Designing a helical minibinder against a Coriobacteriia single-stranded DNA-binding protein

A phenylalanine ends the target's chain, at the tip of an acidic tail that follows a strand-rich core. The target is a single-stranded DNA-binding protein from Coriobacteriia, and the binder is a two-helix design of 82 residues. Every structure and binding effect here is computed; none is measured.

Target sequence: MSINKVLISGNLTRDPELRATASGMPVLGLGVAVNDRRKNQSTGDWEDFPNFIDCTMFGSRAESVANFLSKGSKVAIEGKLRWSQWERDGQKRSKIEVIIDEIEFLSSRDSSAHASHVKDIEIPEAPAITVYDEDIPF

Starting binder: SHHELAEAERRVRRLLSRFQREYIFLLPMYGSIYEFLVAKFGKNSKITQSFRRWARSYLYGLRDTIRMLRRRLARIRRARAQ

Predicted structure:
Amino acid sequence: MSINKVLISGNLTRDPELRATASGMPVLGLGVAVNDRRKNQSTGDWEDFPNFIDCTMFGSRAESVANFLSKGSKVAIEGKLRWSQWERDGQKRSKIEVIIDEIEFLSSRDSSAHASHVKDIEIPEAPAITVYDEDIPF
Amino acid sequence: SHHELAEAERRVRRLLSRFQREYIFLLPMYGSIYEFLVAKFGKNSKITQSFRRWARSYLYGLRDTIRMLRRRLARIRRARAQ
Repeated sequence: MSINKVLISGNLTRDPELRATASGMPVLGLGVAVNDRRKNQSTGDWEDFPNFIDCTMFGSRAESVANFLSKGSKVAIEGKLRWSQWERDGQKRSKIEVIIDEIEFLSSRDSSAHASHVKDIEIPEAPAITVYDEDIPF
Repeated sequence: SHHELAEAERRVRRLLSRFQREYIFLLPMYGSIYEFLVAKFGKNSKITQSFRRWARSYLYGLRDTIRMLRRRLARIRRARAQ
């Protein structure tokens, strides 16, 4: 049994594309820019290197998720890689994409359609007791 | 609705757990790689410092995502408590 899991975060490069299969199942297409930094071997300097990742979500939730997404939306995604191959005009074509299992919105809740207009009540301070709040030791 | 909030909480908690596990796994691994590079090439070598900057940037990205998901989870929990 092979392991196939993807965990990414990034920003949508375009508005989501919602369509349906021949059987009527919703299909949501997303382009996600996943920024990385790579060392330029010629200069020795680190530079931004965006990875443009195609992501696809199937099923009824894809339709509801599409309503909350737009170009620039920041998302967190868990999913798996899928490789596809087909022929078009006598030529073989292929792609690899992420099939989304889970998606959440991270920072684009400034949309007027969101509950950003609900008055925020002061949130009690939570204890800062997690490893995620400690300094990185190197 | 109430059942929609419960589903949202489960989804956020699951995704949060995935990012948290990644951070917990990578933090000590990158620390060990850093110590190896310090021992082999020196703390101030370009190789050691380049890895350090990259690793810290990646770990900060994970922490930022974890913090945002934790805030979202807290908001969902508050909405469910009302």

Each variant is made from the template, meaning the best design so far, and compared with it. Replacements are always in the binder.

1. Tyr30→Asp in helix 1 comes with Asp64→Leu in helix 2. The starting design has no reliable placement on the target, so neither old residue has known partners. Versus the template, this variant is predicted to be the weaker binder. It has no dependable pose either, leaving no contacts to explain the decline.

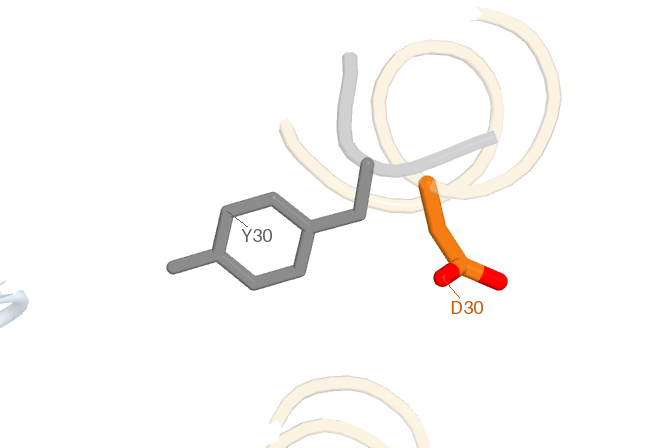
Tyr30→Asp, with the old binder laid onto the new pose and no target residue near enough to draw; close-ups show old side chains gray, new ones orange and target residues blue. In every panel, a dashed line is a polar contact in that particular model; the text follows the consensus of the predictions, so the two can differ.

2. Ser57→Phe replaces a small polar residue in helix 2 of the still unplaced binder. It would seem from the prediction that this leaves affinity higher. A credible pose appears, with Phe57 lying against target Asp36 and Arg37. The ring probably offers the arginine a broad, flat surface that serine cannot. This variant becomes the template.

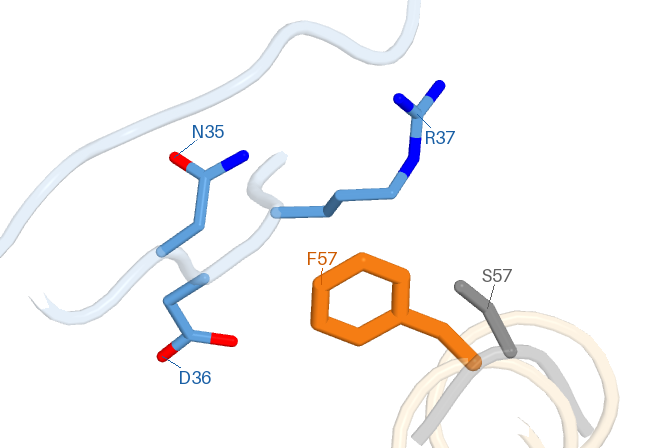
Ser57→Phe beside target Asn35, Asp36 and Arg37.

3. Gln20→Met changes a helix 1 residue that rests on Tyr132 in the target's tail. Relative to the template, it makes the modelled interaction neither stronger nor weaker. Met20 keeps that contact and adds a backbone hydrogen bond to Tyr132, while binder Ser50 leaves target Trp46. Either long side chain can apparently cover the ring. The template stays.

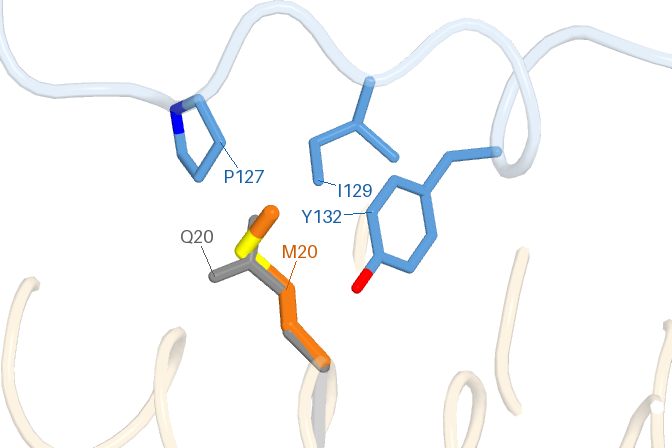
Gln20→Met with target Pro127, Ile129 and Tyr132.

4. Arg78→Gln removes a charge late in helix 2, where the arginine has no lasting target partner. One would expect this variant to bind about as tightly as the template. Gln78 finds no partner either, which suggests the position lies outside the interface. The replacement is not kept.

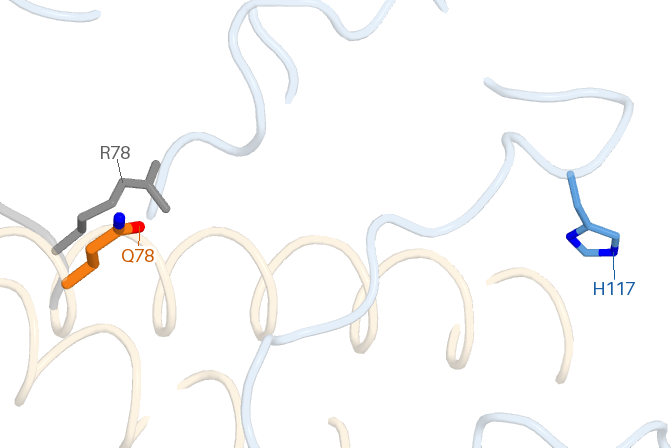
Arg78→Gln near target His117.

5. Arg11→Asn and Tyr34→Leu both fall in helix 1. Arg11 lies against target Glu102 and the like-charged Arg61, while Tyr34 touches the target's terminal Phe138. For predicted binding, the pair is very harmful, and no reliable pose remains. Losing a positive charge beside the glutamate or an aromatic partner for Phe138 could each be responsible.

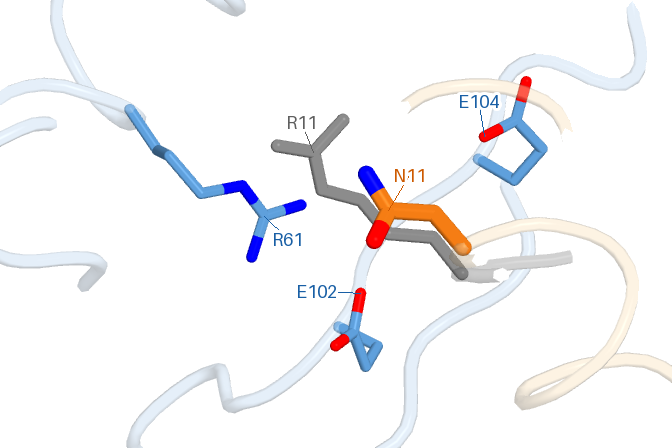
Arg11→Asn among target Arg61, Glu102 and Glu104.

6. Arg72→Tyr and Arg75→His alter helix 2. Arg72 forms a salt bridge with target Glu104 and leans on Phe105; Arg75 has no steady partner. Versus the template, this variant is predicted to be much the weaker binder, and its placement becomes uncertain. The bridge, which tyrosine cannot form, is the likelier loss, though neither replacement is tested alone.

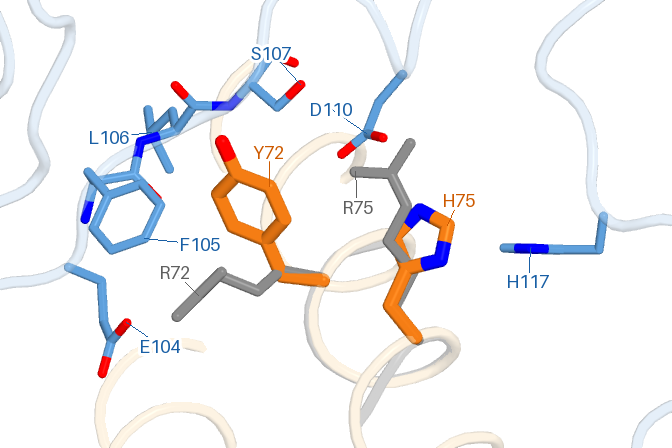
Arg72→Tyr and Arg75→His laid onto the earlier pose, near target Glu104, Phe105, Leu106 and Ser107.

7. Arg11→Gln joins Gln20→Met, changing residues that touch target Arg61 and Glu102, and target Tyr132, respectively. It would seem that the pair leaves computed affinity lower, with no trustworthy pose. Gln20→Met alone is neutral on this same template, so suspicion falls on position 11. Glutamine keeps some of arginine's length and polarity but lacks its charge.

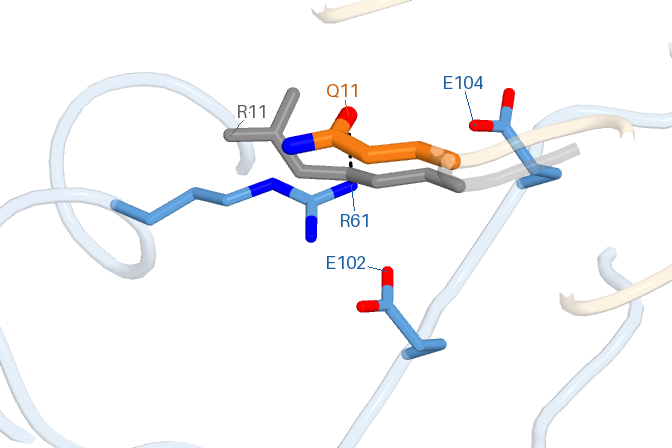
Arg11→Gln with target Arg61, Glu102 and Glu104.

8. Phe57→Tyr and Leu69→Gly change helix 2 residues that rest on target Asp36 and Arg37, and on target Leu106, respectively. Relative to the template, they make the predicted interaction weaker, and the pose is no longer dependable. Glycine removes a hydrophobic contact and may loosen the helix, but the added hydroxyl at 57 cannot be cleared of blame.

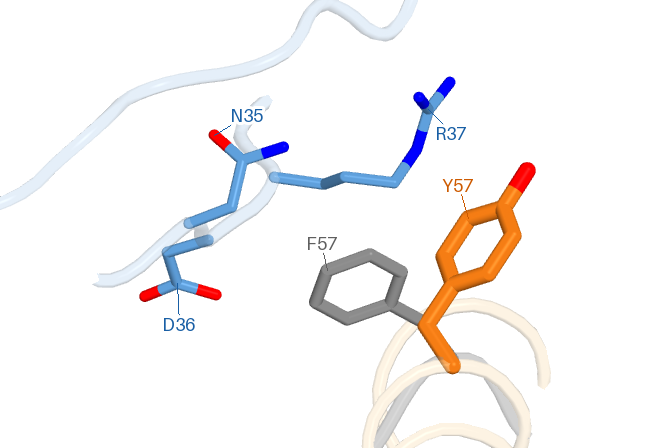
Phe57→Tyr laid onto the earlier pose, beside target Asn35, Asp36 and Arg37.

9. Arg63→Asp accompanies Arg77→Tyr in helix 2. Arg63 touches target Tyr132 and hydrogen-bonds to the backbone of Glu134, whereas Arg77 has no persistent contact. One would expect this variant to bind about as tightly as the template. Asp63 lets go of the tail, and binder Ile24 and Tyr60 lose contacts there too. Meanwhile Tyr77 meets target Pro124, binder Arg13 bonds to the backbone of target Pro124 and Glu125, and binder Arg11 pairs with target Glu104. Gains and losses may cancel, and the template stays.

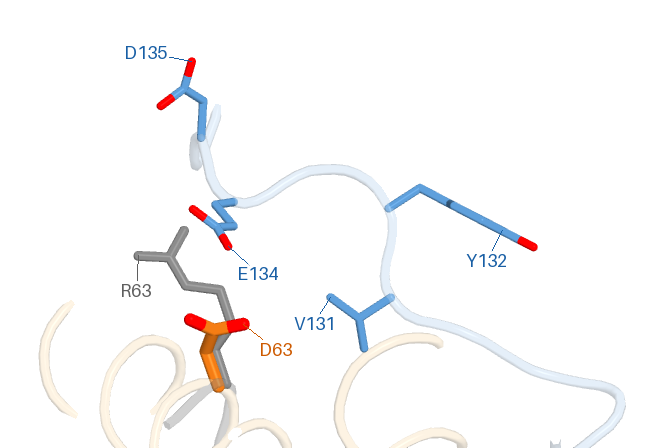
Arg63→Asp with target Val131, Tyr132, Glu134 and Asp135.

10. Ser50→Glu and Met68→Gly are made in helix 2, where Ser50 touches target Trp46 and Met68 lies on target Lys74 and Leu106. For predicted binding, the pair is beneficial. Glu50 keeps the Trp46 contact and forms a salt bridge with target Lys39, while Gly68 only grazes Leu106. Binder Asp64, Thr65 and Leu69 gain target Lys74, Ser9 and Ala76, respectively, though a few tail contacts lapse. The new charge pair and a closer fit without methionine may both help. Both replacements enter the template.

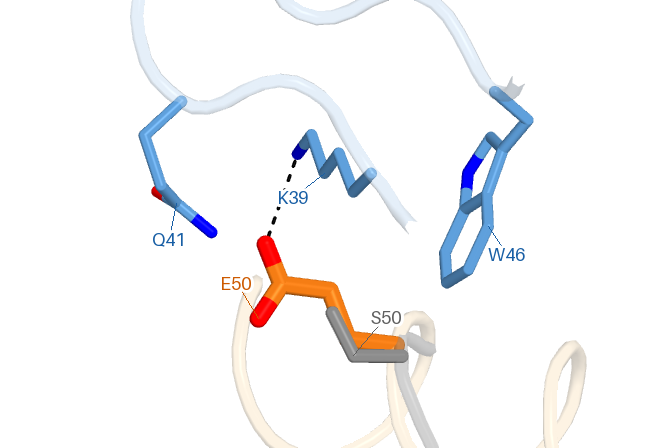
Ser50→Glu with target Lys39, Gln41 and Trp46.

11. Phe57→Arg is paired with Arg75→Ile. Phe57 now spans target Asn35, Asp36 and Arg37, and Arg75 still has no regular partner. Versus the template, this variant is probably the weaker binder in the model. Arg57 retains only Arg37, placing like charges together, and Ile75 just brushes target Ser107. Repulsion and reduced packing at 57 are the plausible causes.

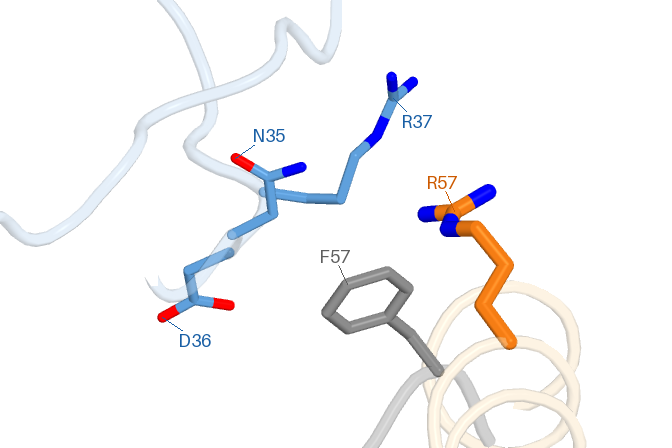
Phe57→Arg beside target Asn35, Asp36 and Arg37.

12. Arg11→Trp comes with Glu50→Val. Arg11 sits by target Arg61 and Glu102, and Glu50 holds target Lys39 and Trp46. It would seem that the pair leaves predicted affinity far lower. No convincing pose survives. Each replacement puts a hydrophobic group where a charge faced an opposite one, so either could contribute.

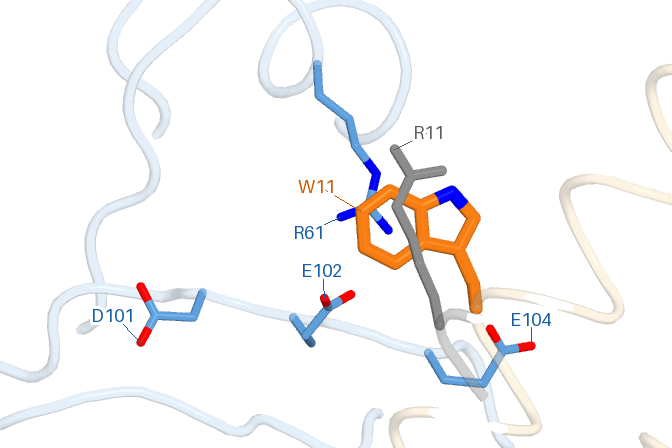
Arg11→Trp among target Arg61, Asp101, Glu102 and Glu104.

13. Arg63→Asn and Leu69→Tyr alter helix 2. Arg63 hydrogen-bonds to the backbone of target Tyr132 and Glu134, and Leu69 nestles among target Ala76, Glu104 and Leu106. Relative to the template, they make the computed interaction much weaker, without a reliable pose. An earlier variant tolerates aspartate at 63, so crowding by Tyr69 is the better guess, although that comparison involves another template and a second replacement.

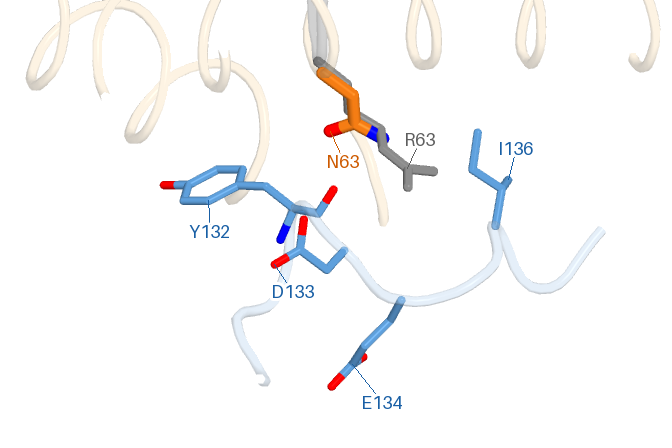
Arg63→Asn laid onto the earlier pose, with target Tyr132, Asp133, Glu134 and Ile136.

14. Arg11→Leu is combined with Arg56→Lys. Arg11 contacts target Arg61 and Glu102; Arg56, in helix 2, lies on target Phe138 and hydrogen-bonds to its backbone. One would expect this variant to bind far more weakly than the template. Its placement is unresolved. Lysine keeps the charge at 56 without arginine's flat head group, but the change at 11 might suffice to explain the drop.

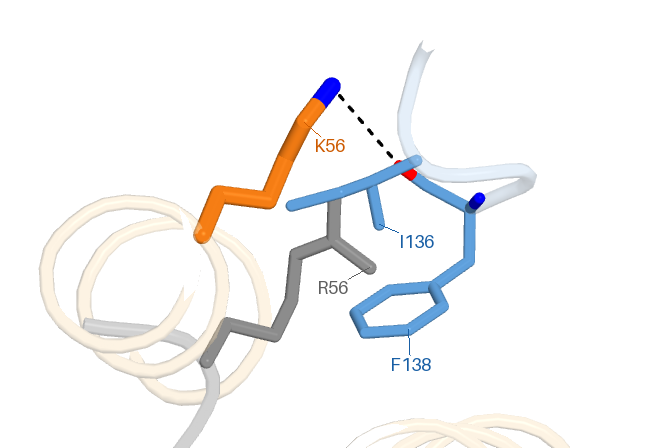
Arg56→Lys with target Ile136 and Phe138.

15. Glu22→Ala in helix 1 and Arg53→Ala in helix 2 trim residues that touch target Leu7 and Trp46, respectively. For modelled binding, the pair is beneficial. Ala22 scarcely reaches Leu7, and Ala53 has no steady contact. Binder Tyr58 gains a hydrogen bond to target Asp36 and binder Arg63 regains target Tyr132, while the binder's Tyr30 and Asp64 lose their partners. The contacts give no clear explanation, though alanine does favor helices. Both replacements are carried forward.

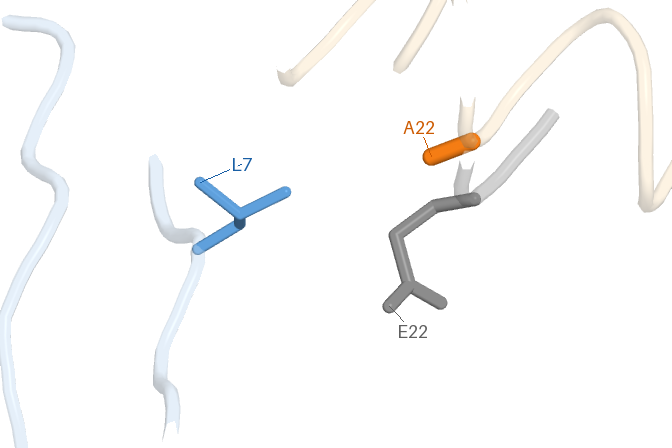
Glu22→Ala beside target Leu7.

16. Gly31→Lys in helix 1 accompanies Phe57→Arg. Gly31 skims target Phe138, while Phe57 covers target Asn35, Asp36 and Arg37. Versus the template, this variant is predicted to be the weaker binder. Lys31 reaches target Pro137 and Phe138, but Arg57 again faces Arg37, and binder Tyr58 loses its bond to target Asp36. A repeat decline with a different companion replacement points toward Arg57.

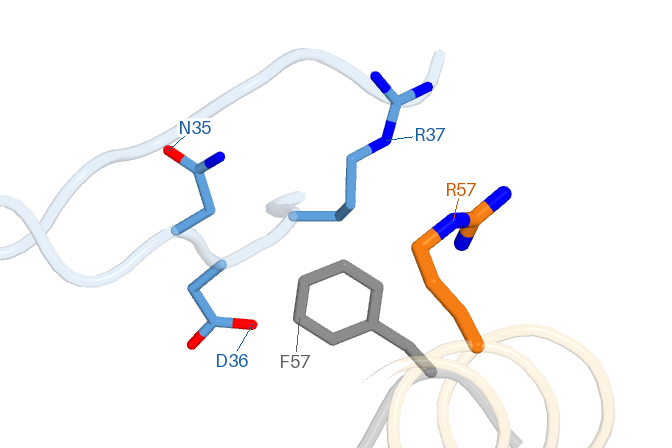
Phe57→Arg with target Asn35, Asp36 and Arg37.

17. Val12→Ala in helix 1 is made with Trp54→Met in helix 2. Val12 presses on target Glu104, and Trp54 has no consistent target contact. It would seem that the pair leaves predicted affinity higher. Ala12 still touches Glu104 and adds a backbone hydrogen bond to it, while Met54 stays unengaged. Binder Tyr30 and Asp64 recover target Phe138 and Lys74, respectively. A smaller residue at 12 may let the helix settle closer, but its share is not isolated. This variant becomes the template.

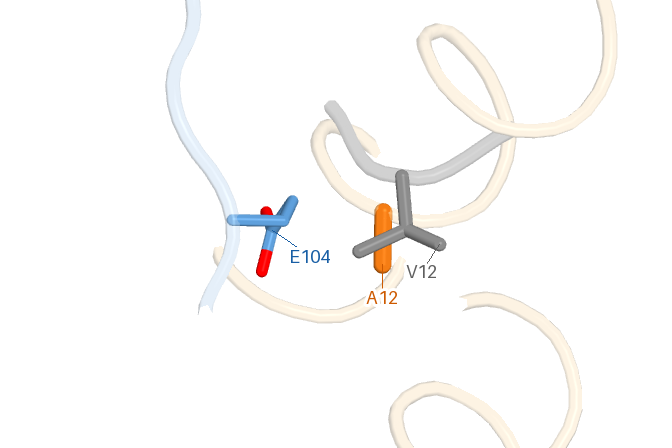
Val12→Ala beside target Glu104.

18. Arg11→Met, on its own, replaces the residue lying against target Arg61 and Glu102. Relative to the template, it makes the predicted interaction much weaker. Met11 still touches Arg61 but loses Glu102. Attraction to the nearby glutamates evidently matters more than repulsion from Arg61, an inference consistent with the declines in the Asn, Gln, Trp and Leu variants at this position.

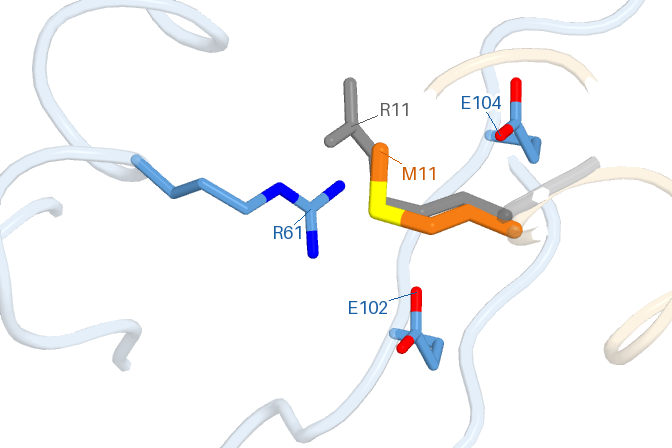
Arg11→Met among target Arg61, Glu102 and Glu104.

19. Glu50→Asp and Gly61→Gln both lie in helix 2. Glu50 pairs with target Lys39 and touches Trp46; binder Gly61 has no stable partner. One would expect this variant to bind more tightly than the template. Asp50 keeps the salt bridge and packs against both residues, Gln61 lightly meets target Asn35, and binder Ala53 reaches target Trp46. Salt bridges from binder Arg14 and Arg77 to target Glu78 and Glu125 disappear. A shorter acid may draw the loop nearer, and glutamine may steady the helix. Both replacements are kept.

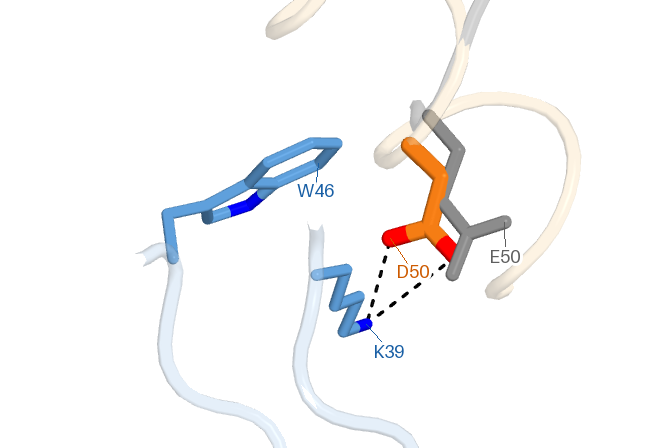
Glu50→Asp with target Lys39 and Trp46.

Variant 19 is the best design overall, with a confidently modelled interface and far better predicted binding than the start. It carries Val12→Ala, Glu22→Ala, Ser50→Asp, Arg53→Ala, Trp54→Met, Ser57→Phe, Gly61→Gln and Met68→Gly.

Final binder: SHHELAEAERRARRLLSRFQRAYIFLLPMYGSIYEFLVAKFGKNSKITQDFRAMARFYLYQLRDTIRGLRRRLARIRRARAQ

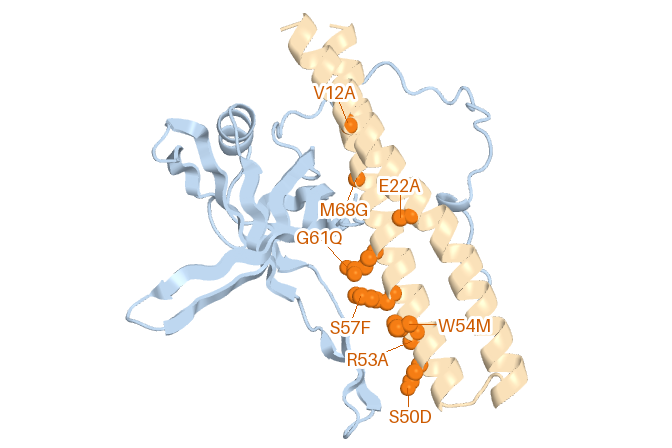
The final complex, with the target pale blue, the binder pale orange and side chains that differ from the start as orange spheres.

Along the target's strands, the predictions favor positive charges beside hydrophobic packing. Binder Arg11 at target Glu102 has the firmest support, and binder Arg72 and Arg18 pair with target Glu104 and Glu78. Binder Leu15, Phe19 and Leu69 cover the surface around target Leu7, Ala76 and Leu106. Small residues at binder positions 12, 22, 53 and 68 are also favored, though each arrives as part of a pair.

Around the target's loop, the predictions favor phenylalanine at binder position 57 against target Asn35, Asp36 and Arg37, and an acid at binder position 50 for target Lys39, next to Trp46.

The tail is held mainly through its aromatic rings. Target Tyr132 meets binder Gln20, Tyr23, Ile24, Arg63 and Ile66, and target Phe138 meets binder Tyr30, Tyr34, Arg56 and Leu59, though few of these are tested singly.

The predictions argue most strongly against an uncharged residue at binder position 11, and also against arginine at 57. On evidence from paired replacements only, they discourage glycine or tyrosine at 69, valine at 50, and giving up Tyr34, Arg56 or Arg72.